The starting design is a 112-residue nanobody (VHH), modelled against strands and loops of a DUF1934 domain-containing protein from Paenibacillus.

Target sequence: MSVWSPVKLQIHSVADGEKVNQQVVGEALRKGNALYIRYVEEEQLPGSEPIRNTVKITDHSVKLIRHGGVESEQTFEQGKRLPGFYRSPYSSFALSTDTKELSLSLSNLSGKISFSYDLYVFEEQSGQLSISIEIQEDQ

Starting nanobody sequence: EVQLVESGGGLVQAGGSLRLSCVASGISIGLRTMAWYRQPPGNERDWVATIHGFLKEYADSVKGRFTVSRDNAKNTLYLQMNSLEPEDTATYYCWDGRSGIWGQGTLVTVSS

In silico complex, binder last:
Amino acid sequence: MSVWSPVKLQIHSVADGEKVNQQVVGEALRKGNALYIRYVEEEQLPGSEPIRNTVKITDHSVKLIRHGGVESEQTFEQGKRLPGFYRSPYSSFALSTDTKELSLSLSNLSGKISFSYDLYVFEEQSGQLSISIEIQEDQ
Amino acid sequence: EVQLVESGGGLVQAGGSLRLSCVASGISIGLRTMAWYRQPPGNERDWVATIHGFLKEYADSVKGRFTVSRDNAKNTLYLQMNSLEPEDTATYYCWDGRSGIWGQGTLVTVSS
């Protein structure tokens, strides 16, 4: 019954003053109380398989899940510092993300999510990031 | 057009240090996945280090001795090489993970 539908994604990231923009095609699915977005990262780690991203969006939470070239999970909930991880064939990092703001404006398979956070790697603050994802159902 | 230009190679005695630079043009290096590779004389190109966002990874042979970093204001990727050994002798290449483009390389020779 559930079918993944094509979407266009505009991903805007700002990290320590540096801006990165990506336009990728992916797929979206509503299942239960969540919207799922998936896409393949354009960047490739040396000697690794492509990295497949899944973004799980609920009413108050965003979770970034990576599989393939790396295994990773990061969870974002406004006002909370939540644990995560990043594992590659070479290294394993304990992460946590202290989410400062989280904004969700979604209708069906389209809309915009935005969140900003401090990233910690092994309990040391390593950076500050803002990410927005505009999701447009592809007809 | 993406271009990567390495510099900073040269002749150094074992135990010494060098810092390699990779100046990028046509892109902003920002949080991009970038890497250093090296090709020893008569051998294949080997992975040395990767920077992915704020995460840094190293080949076992260089862990604790080499450090990858970047300076976004100068659009430059660095490789700080300490405690150099003769087996570190190689041409060192910068690599961009999005475009797949390589620099032309910079030669490092470590004498005993």
């Amino acid at each position: 019954m559930s079918v993944w539908s094509p979407v266009k994604l505009q991903i805007h990231s700002v990290a320590d003053g540096e801006k990165v923009n990506q336009q990728v095609v992916g797929e979206a699915l509503r299942k239960g109380n969540a919207l799922y977005i998936r896409y393949v990262e354009e960047e490739q780690l040396p000697g690794s398989e492509p990295i497949r991203n899944t973004v799980k969006i609920t009413d108050h939470s965003v979770k970034l899940i990576r599989h393939g070239g790396v295994e990773s999970e990061q969870t974002f909930e406004q006002g909370k510092r939540l644990p995560g991880f990043y594992r590659s064939p070479y290294s394993s990092f304990a992460l946590s993300t202290d989410t400062k703001e989280l904004s969700l404006s979604l209708s069906n398979l389209s809309g915009k999510i935005s969140f900003s956070y401090d990233l910690y790697v092994f309990e040391e603050q390593s950076g500050q990031l803002s990410i927005s994802i505009e999701i447009q159902e592809d007809q | 057009e993406v271009q990567l230009v390495e510099s900073g190679g040269g002749l150094v005695q074992a135990g010494g240090s060098l810092r390699l630079s990779c100046v990028a043009s046509g892109i902003s290096i920002g949080l991009r996945t970038m890497a250093w590779y090296r090709q020893p004389p008569g051998n294949e190109r080997d992975w040395v280090a990767t920077i992915h966002g704020f995460l840094k990874e190293y080949a076992d042979s260089v862990k604790g001795r080499f450090t990858v970093s970047r300076d976004n204001a100068k659009n430059t990727l660095y490789l700080q090489m300490n405690s150099l050994e003769p087996e570190d002798t190689a041409t060192y290449y910068c690599w961009d993970g999005r475009s797949g483009i390589w620099g032309q390389g910079t030669l490092v020779t470590v004498s005993s």

Residues are numbered sequentially along each chain, without an antibody numbering scheme. The nanobody's CDR1 lies by target A15 and E43, and CDR2 covers a largely hydrophobic surface including target Y86, F93 and L129. CDR3 runs beside the target's E42–P46 loop, whose proline also meets framework residues. All structures and binding effects here are inferred by computation, not observed. Each round alters the baseline, the best nanobody so far.

Round 1 makes G30N in CDR1, where the glycine only grazes target E18. All told, the variant is predicted to bind far more strongly, and it becomes the baseline. The asparagine hydrogen-bonds to the backbone of target A15 and E18 and rests against V20, while binder L31 gains contact with target L129. A short amide probably suits this site because it can satisfy exposed backbone groups beyond the reach of glycine.

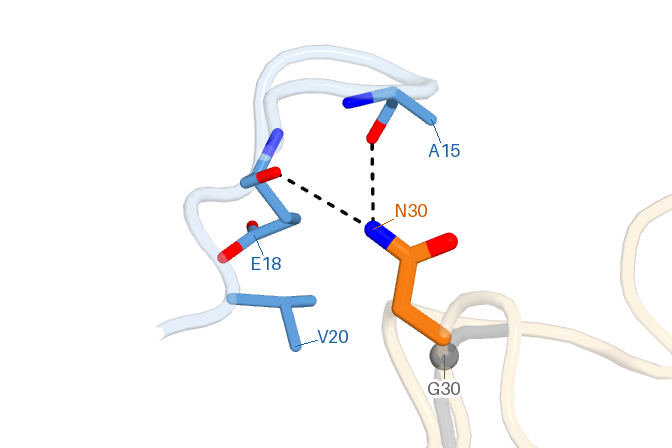
G30N beside target A15, E18 and V20, with the old side chain gray, the new one orange and target residues blue. Here and below, any dashes link polar atoms that lie close in one sampled model; a bond that most other predictions lack is treated as absent in the text.

Round 2 tries R98N in CDR3, replacing an arginine that lies against target E42 and E43 and forms salt bridges with both. The change is predicted to be highly detrimental, and R98 stays. No reliable bound arrangement emerges, so there are no new contacts to interpret. Asparagine gives up both charge and a long aliphatic stem, and this round cannot separate the two.

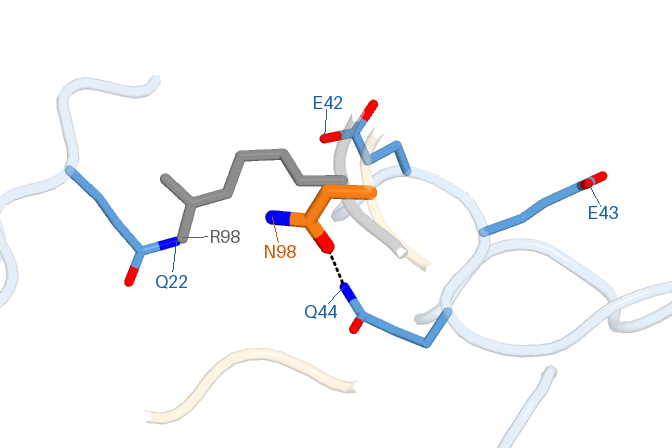
R98N with target Q22, E42, E43 and Q44.

Round 3 tests E57N in CDR2. The glutamate hydrogen-bonds to target S88 and S91, including the S91 backbone, and contacts Y90 and F93. The variant is expected to be a much worse binder than the baseline and is set aside. It cannot be placed on the target with confidence. A shorter, neutral amide presumably fails to reproduce the carboxylate's hydrogen bonds to the serines.

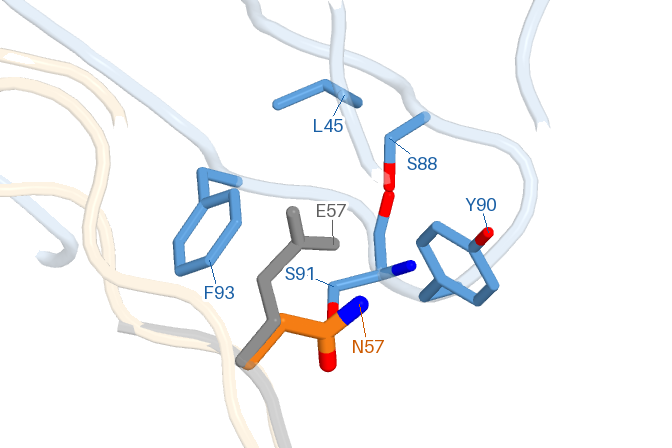
E57N, laid onto the earlier design's pose, with target L45, S88, Y90, S91 and F93.

Round 4 introduces W95N in CDR3, where the tryptophan covers target L45 and P46. Overall, the variant is predicted to bind more weakly, so W95 remains. The asparagine reaches only P46, and binder N30 loses its hydrogen bonds to the target backbone. Binder A35 picks up target L45, but apparently cannot replace a broad ring over these nonpolar side chains.

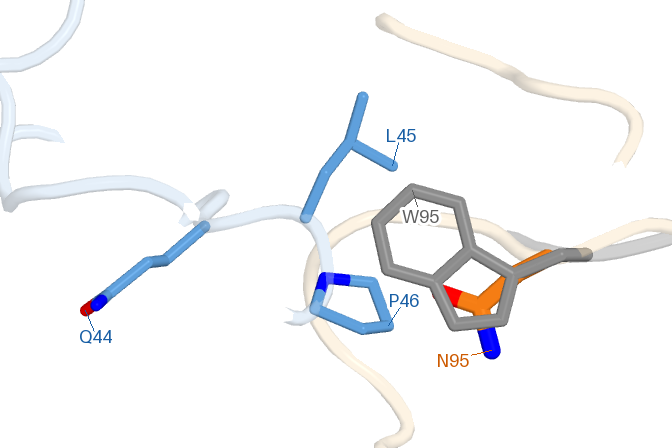
W95N with target Q44, L45 and P46.

Round 5 makes H52R in CDR2, at a histidine touching target L45 and Y86. In this binder, the change is predicted to be beneficial, and it joins G30N in the baseline. The arginine keeps both contacts, hydrogen-bonds to Y86 and forms a salt bridge with target E41. Its reach and polar tip plausibly outweigh the repulsion from nearby target R66.

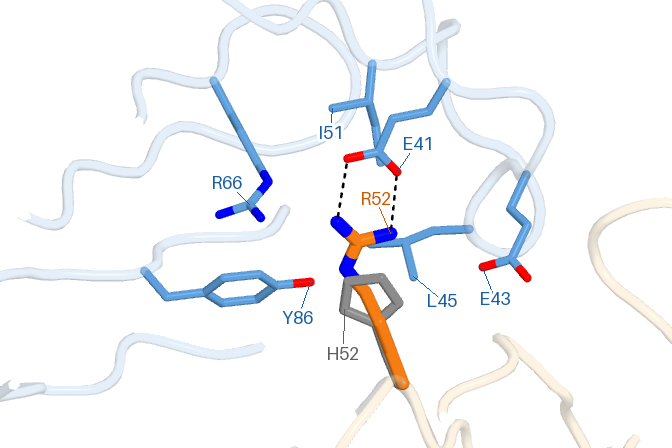
H52R with target E41, E43, L45, I51, R66 and Y86.

Round 6 tests E57Y, again replacing the glutamate bonded to target S88 and S91. The variant is modelled as a far poorer binder than the baseline and is dropped. Its position on the target is left unresolved. Although target Y90 and F93 offer aromatic neighbours, a bulky phenol seems unable to stand in for a carboxylate beside the serines.

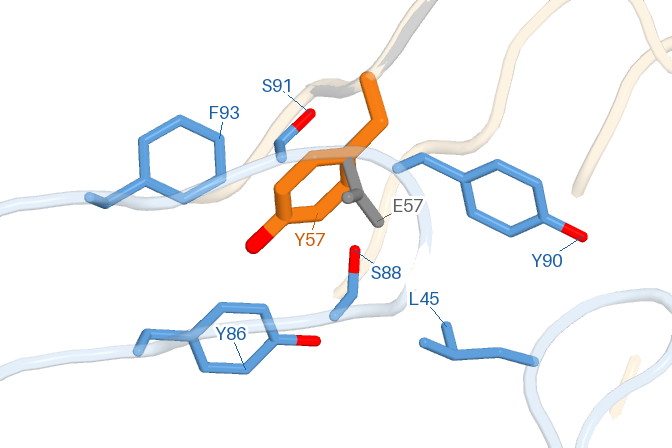
E57Y, laid onto the earlier design's pose, with target L45, Y86, S88, Y90, S91 and F93.

Round 7 tries G97S in CDR3, where the glycine makes a backbone-to-backbone hydrogen bond with target Q44. On balance, predicted binding is much weaker, and G97 is retained. The serine merely brushes target E43 and Q44, the backbone bond disappears, and binder W47 and T50 lose target P46. The close approach of the two chains may need glycine's small size or conformational freedom.

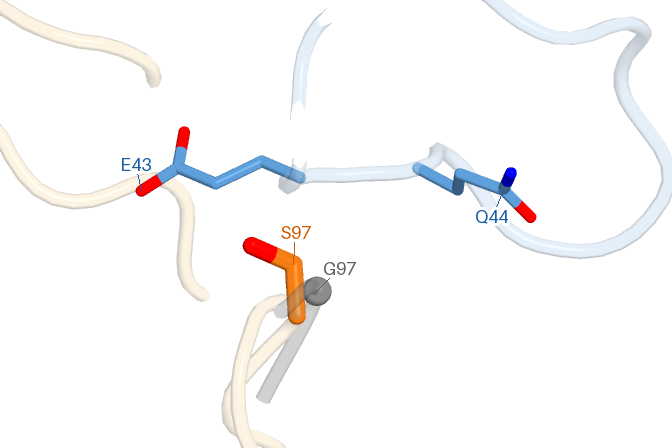
G97S with target E43 and Q44.

Round 8 introduces E57R, reversing the charge that faces target S88, Y90, S91 and F93. For this nanobody, the change is predicted to be strongly detrimental and is rejected. The binder shifts, the arginine ends up against target S48, and binder N30 loses its hold on target A15, E18 and V20. Like asparagine and tyrosine, arginine probably lacks the shape and hydrogen-bond acceptors that the serine site favors.

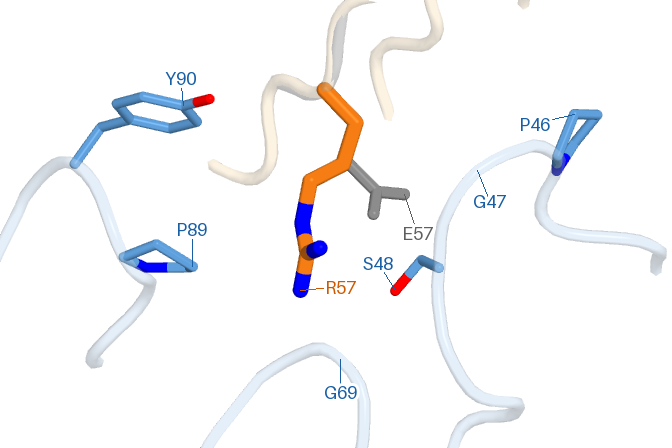
E57R, with the old binder laid onto the new pose, beside target P46, G47, S48, G69, P89 and Y90.

Round 9 makes N30H, replacing the asparagine that touches target V20 and bonds to the backbone of A15 and E18. Against this target, the variant is expected to be a worse binder, so N30 stays. Histidine keeps the A15 bond and lies against A15 and E18, but loses the E18 bond and the V20 contact. The larger, stiffer ring appears to fit less well than the amide.

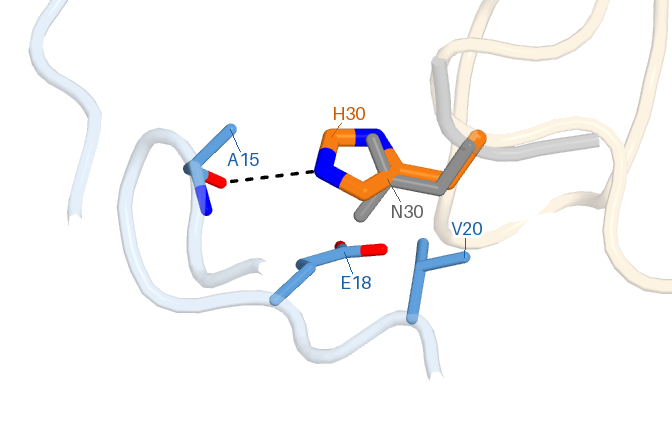
N30H with target A15, E18 and V20.

Round 10 tests L31G in CDR1, removing a leucine nestled against target A15 and L129. All told, the variant is predicted to bind far more weakly and is discarded. The glycine makes only glancing contact with target V20 and E43, and binder N30 loses its bonds to the target backbone. The leucine likely both fills a hydrophobic spot and steadies its neighbour.

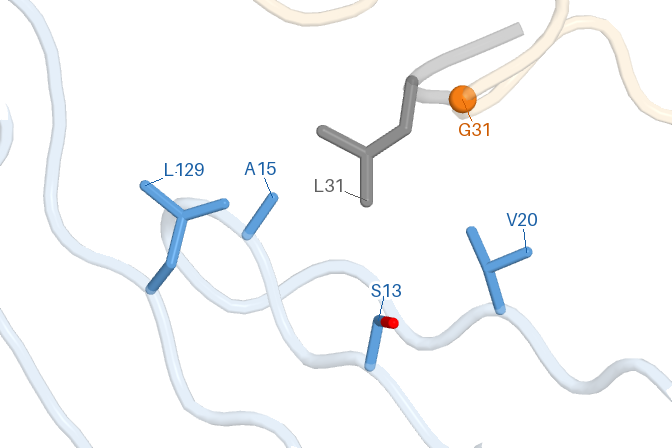
L31G with target S13, A15, V20 and L129.

Round 11 tries W95S, again removing the ring over target L45 and P46. Applied here, the change is predicted to be detrimental, and the baseline stands. Serine hardly reaches either residue, and binder W47 also loses target P46. Together with W95N, this suggests that small polar side chains leave the loop's nonpolar surface too exposed.

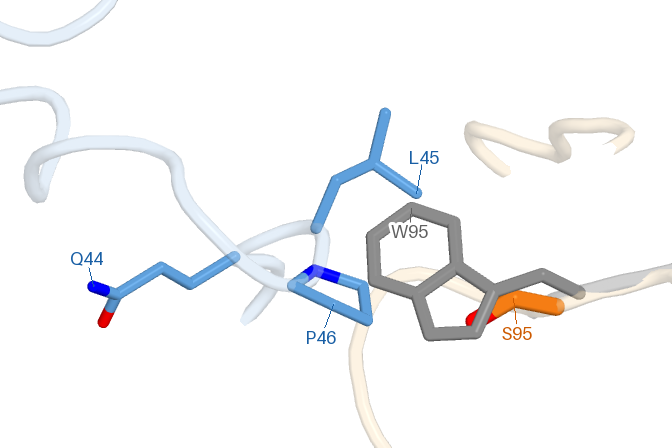
W95S with target Q44, L45 and P46.

Round 12 introduces R98L. In the current baseline, the arginine lies along target E42 and E43 and forms a salt bridge with E43. The variant is computed to bind about as well as the baseline, which keeps R98. Leucine preserves contact with both glutamates despite having no charge. Read alongside R98N, tested on an earlier baseline, this suggests that aliphatic contact matters more here than the salt bridge.

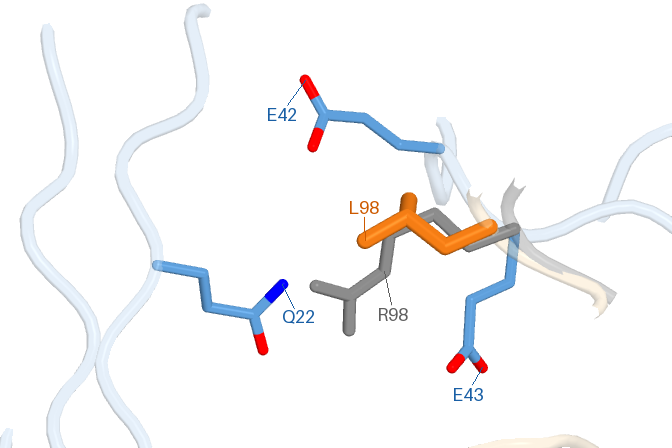
R98L with target Q22, E42 and E43.

Round 13 makes R32L in CDR1, where the arginine only skims target E43. Overall, the variant is predicted to bind more weakly and is not kept. Leucine makes closer contact with E43, but binder W47 and T50 lose target P46. The local contacts do not explain the result, though removing a positive charge near an acidic loop may contribute.

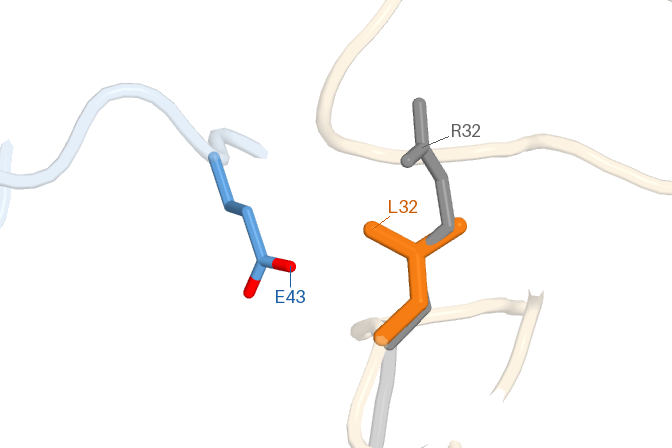
R32L with target E43.

Round 14 tests G100K in CDR3, at a glycine with no consistent target contact. In this setting, the change is predicted to be beneficial, and it enters the baseline. The lysine only brushes target E42 and Q44. Elsewhere, binder E57 gains a hydrogen bond to target Y86 and binder T50 meets L45, while binder N30 loses its bond to target E18. Attraction to the acidic loop or a small resettling of the interface could be responsible, but the lysine's own contacts establish neither.

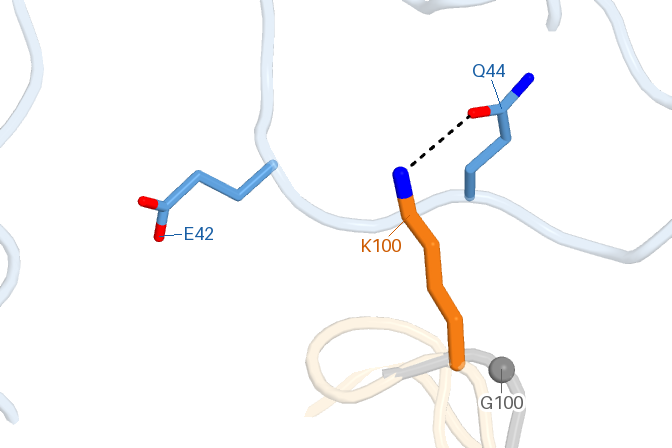
G100K with target E42 and Q44.

Round 15 tries R52H, restoring the original histidine. In this baseline, the arginine touches and hydrogen-bonds to target Y86, without its earlier salt bridge to E41. The variant is expected to be a worse binder, so R52 stays. Histidine contacts target L45 and Y86 without the hydrogen bond, and binder E57 also loses Y86. Arginine is thus preferred in both backgrounds, perhaps owing more to its bonding with Y86 than to the salt bridge.

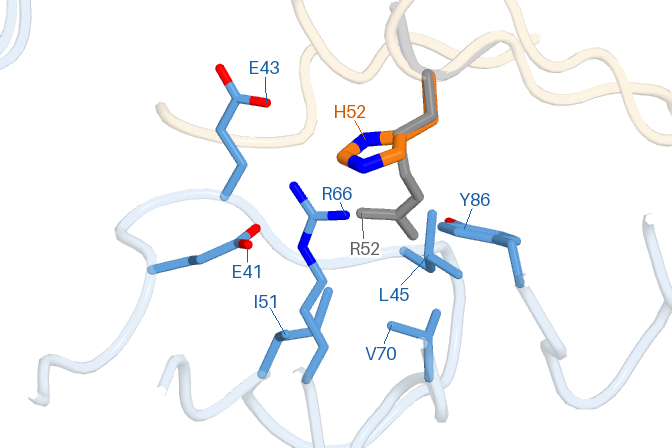
R52H with target E41, E43, L45, I51, R66, V70 and Y86.

The best design overall is G30N+H52R+G100K, which has a confidently modelled interface and is predicted to bind far better than the start.

Final nanobody sequence: EVQLVESGGGLVQAGGSLRLSCVASGISINLRTMAWYRQPPGNERDWVATIRGFLKEYADSVKGRFTVSRDNAKNTLYLQMNSLEPEDTATYYCWDGRSKIWGQGTLVTVSS

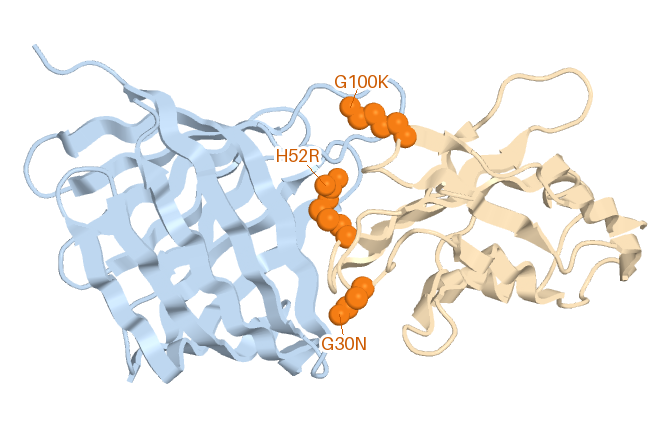
The whole final complex, with the target pale blue, the binder pale orange and side chains that differ from the start as orange spheres.

For this target, the predictions favor a compact amide at binder position 30 to bond with the target's A15 backbone, and a hydrophobic leucine at 31 against target A15 and L129. In CDR2, they favor arginine at 52 and glutamate at 57, bonding to target Y86 and, for the glutamate, S88 and S91. Binder F54 and L55 cover the neighbouring hydrophobic surface, though neither is varied here.

Along the target's E42–P46 loop, the predictions favor a large aromatic at binder position 95, glycine at 97 for backbone pairing, and aliphatic bulk at 98, with or without charge. Arginine at 32 and lysine at 100 are also preferred, for less certain reasons. The choices to avoid are glycine or histidine at 30, glycine at 31, leucine at 32, histidine at 52, asparagine, tyrosine or arginine at 57, small polar residues at 95, serine at 97 and asparagine at 98.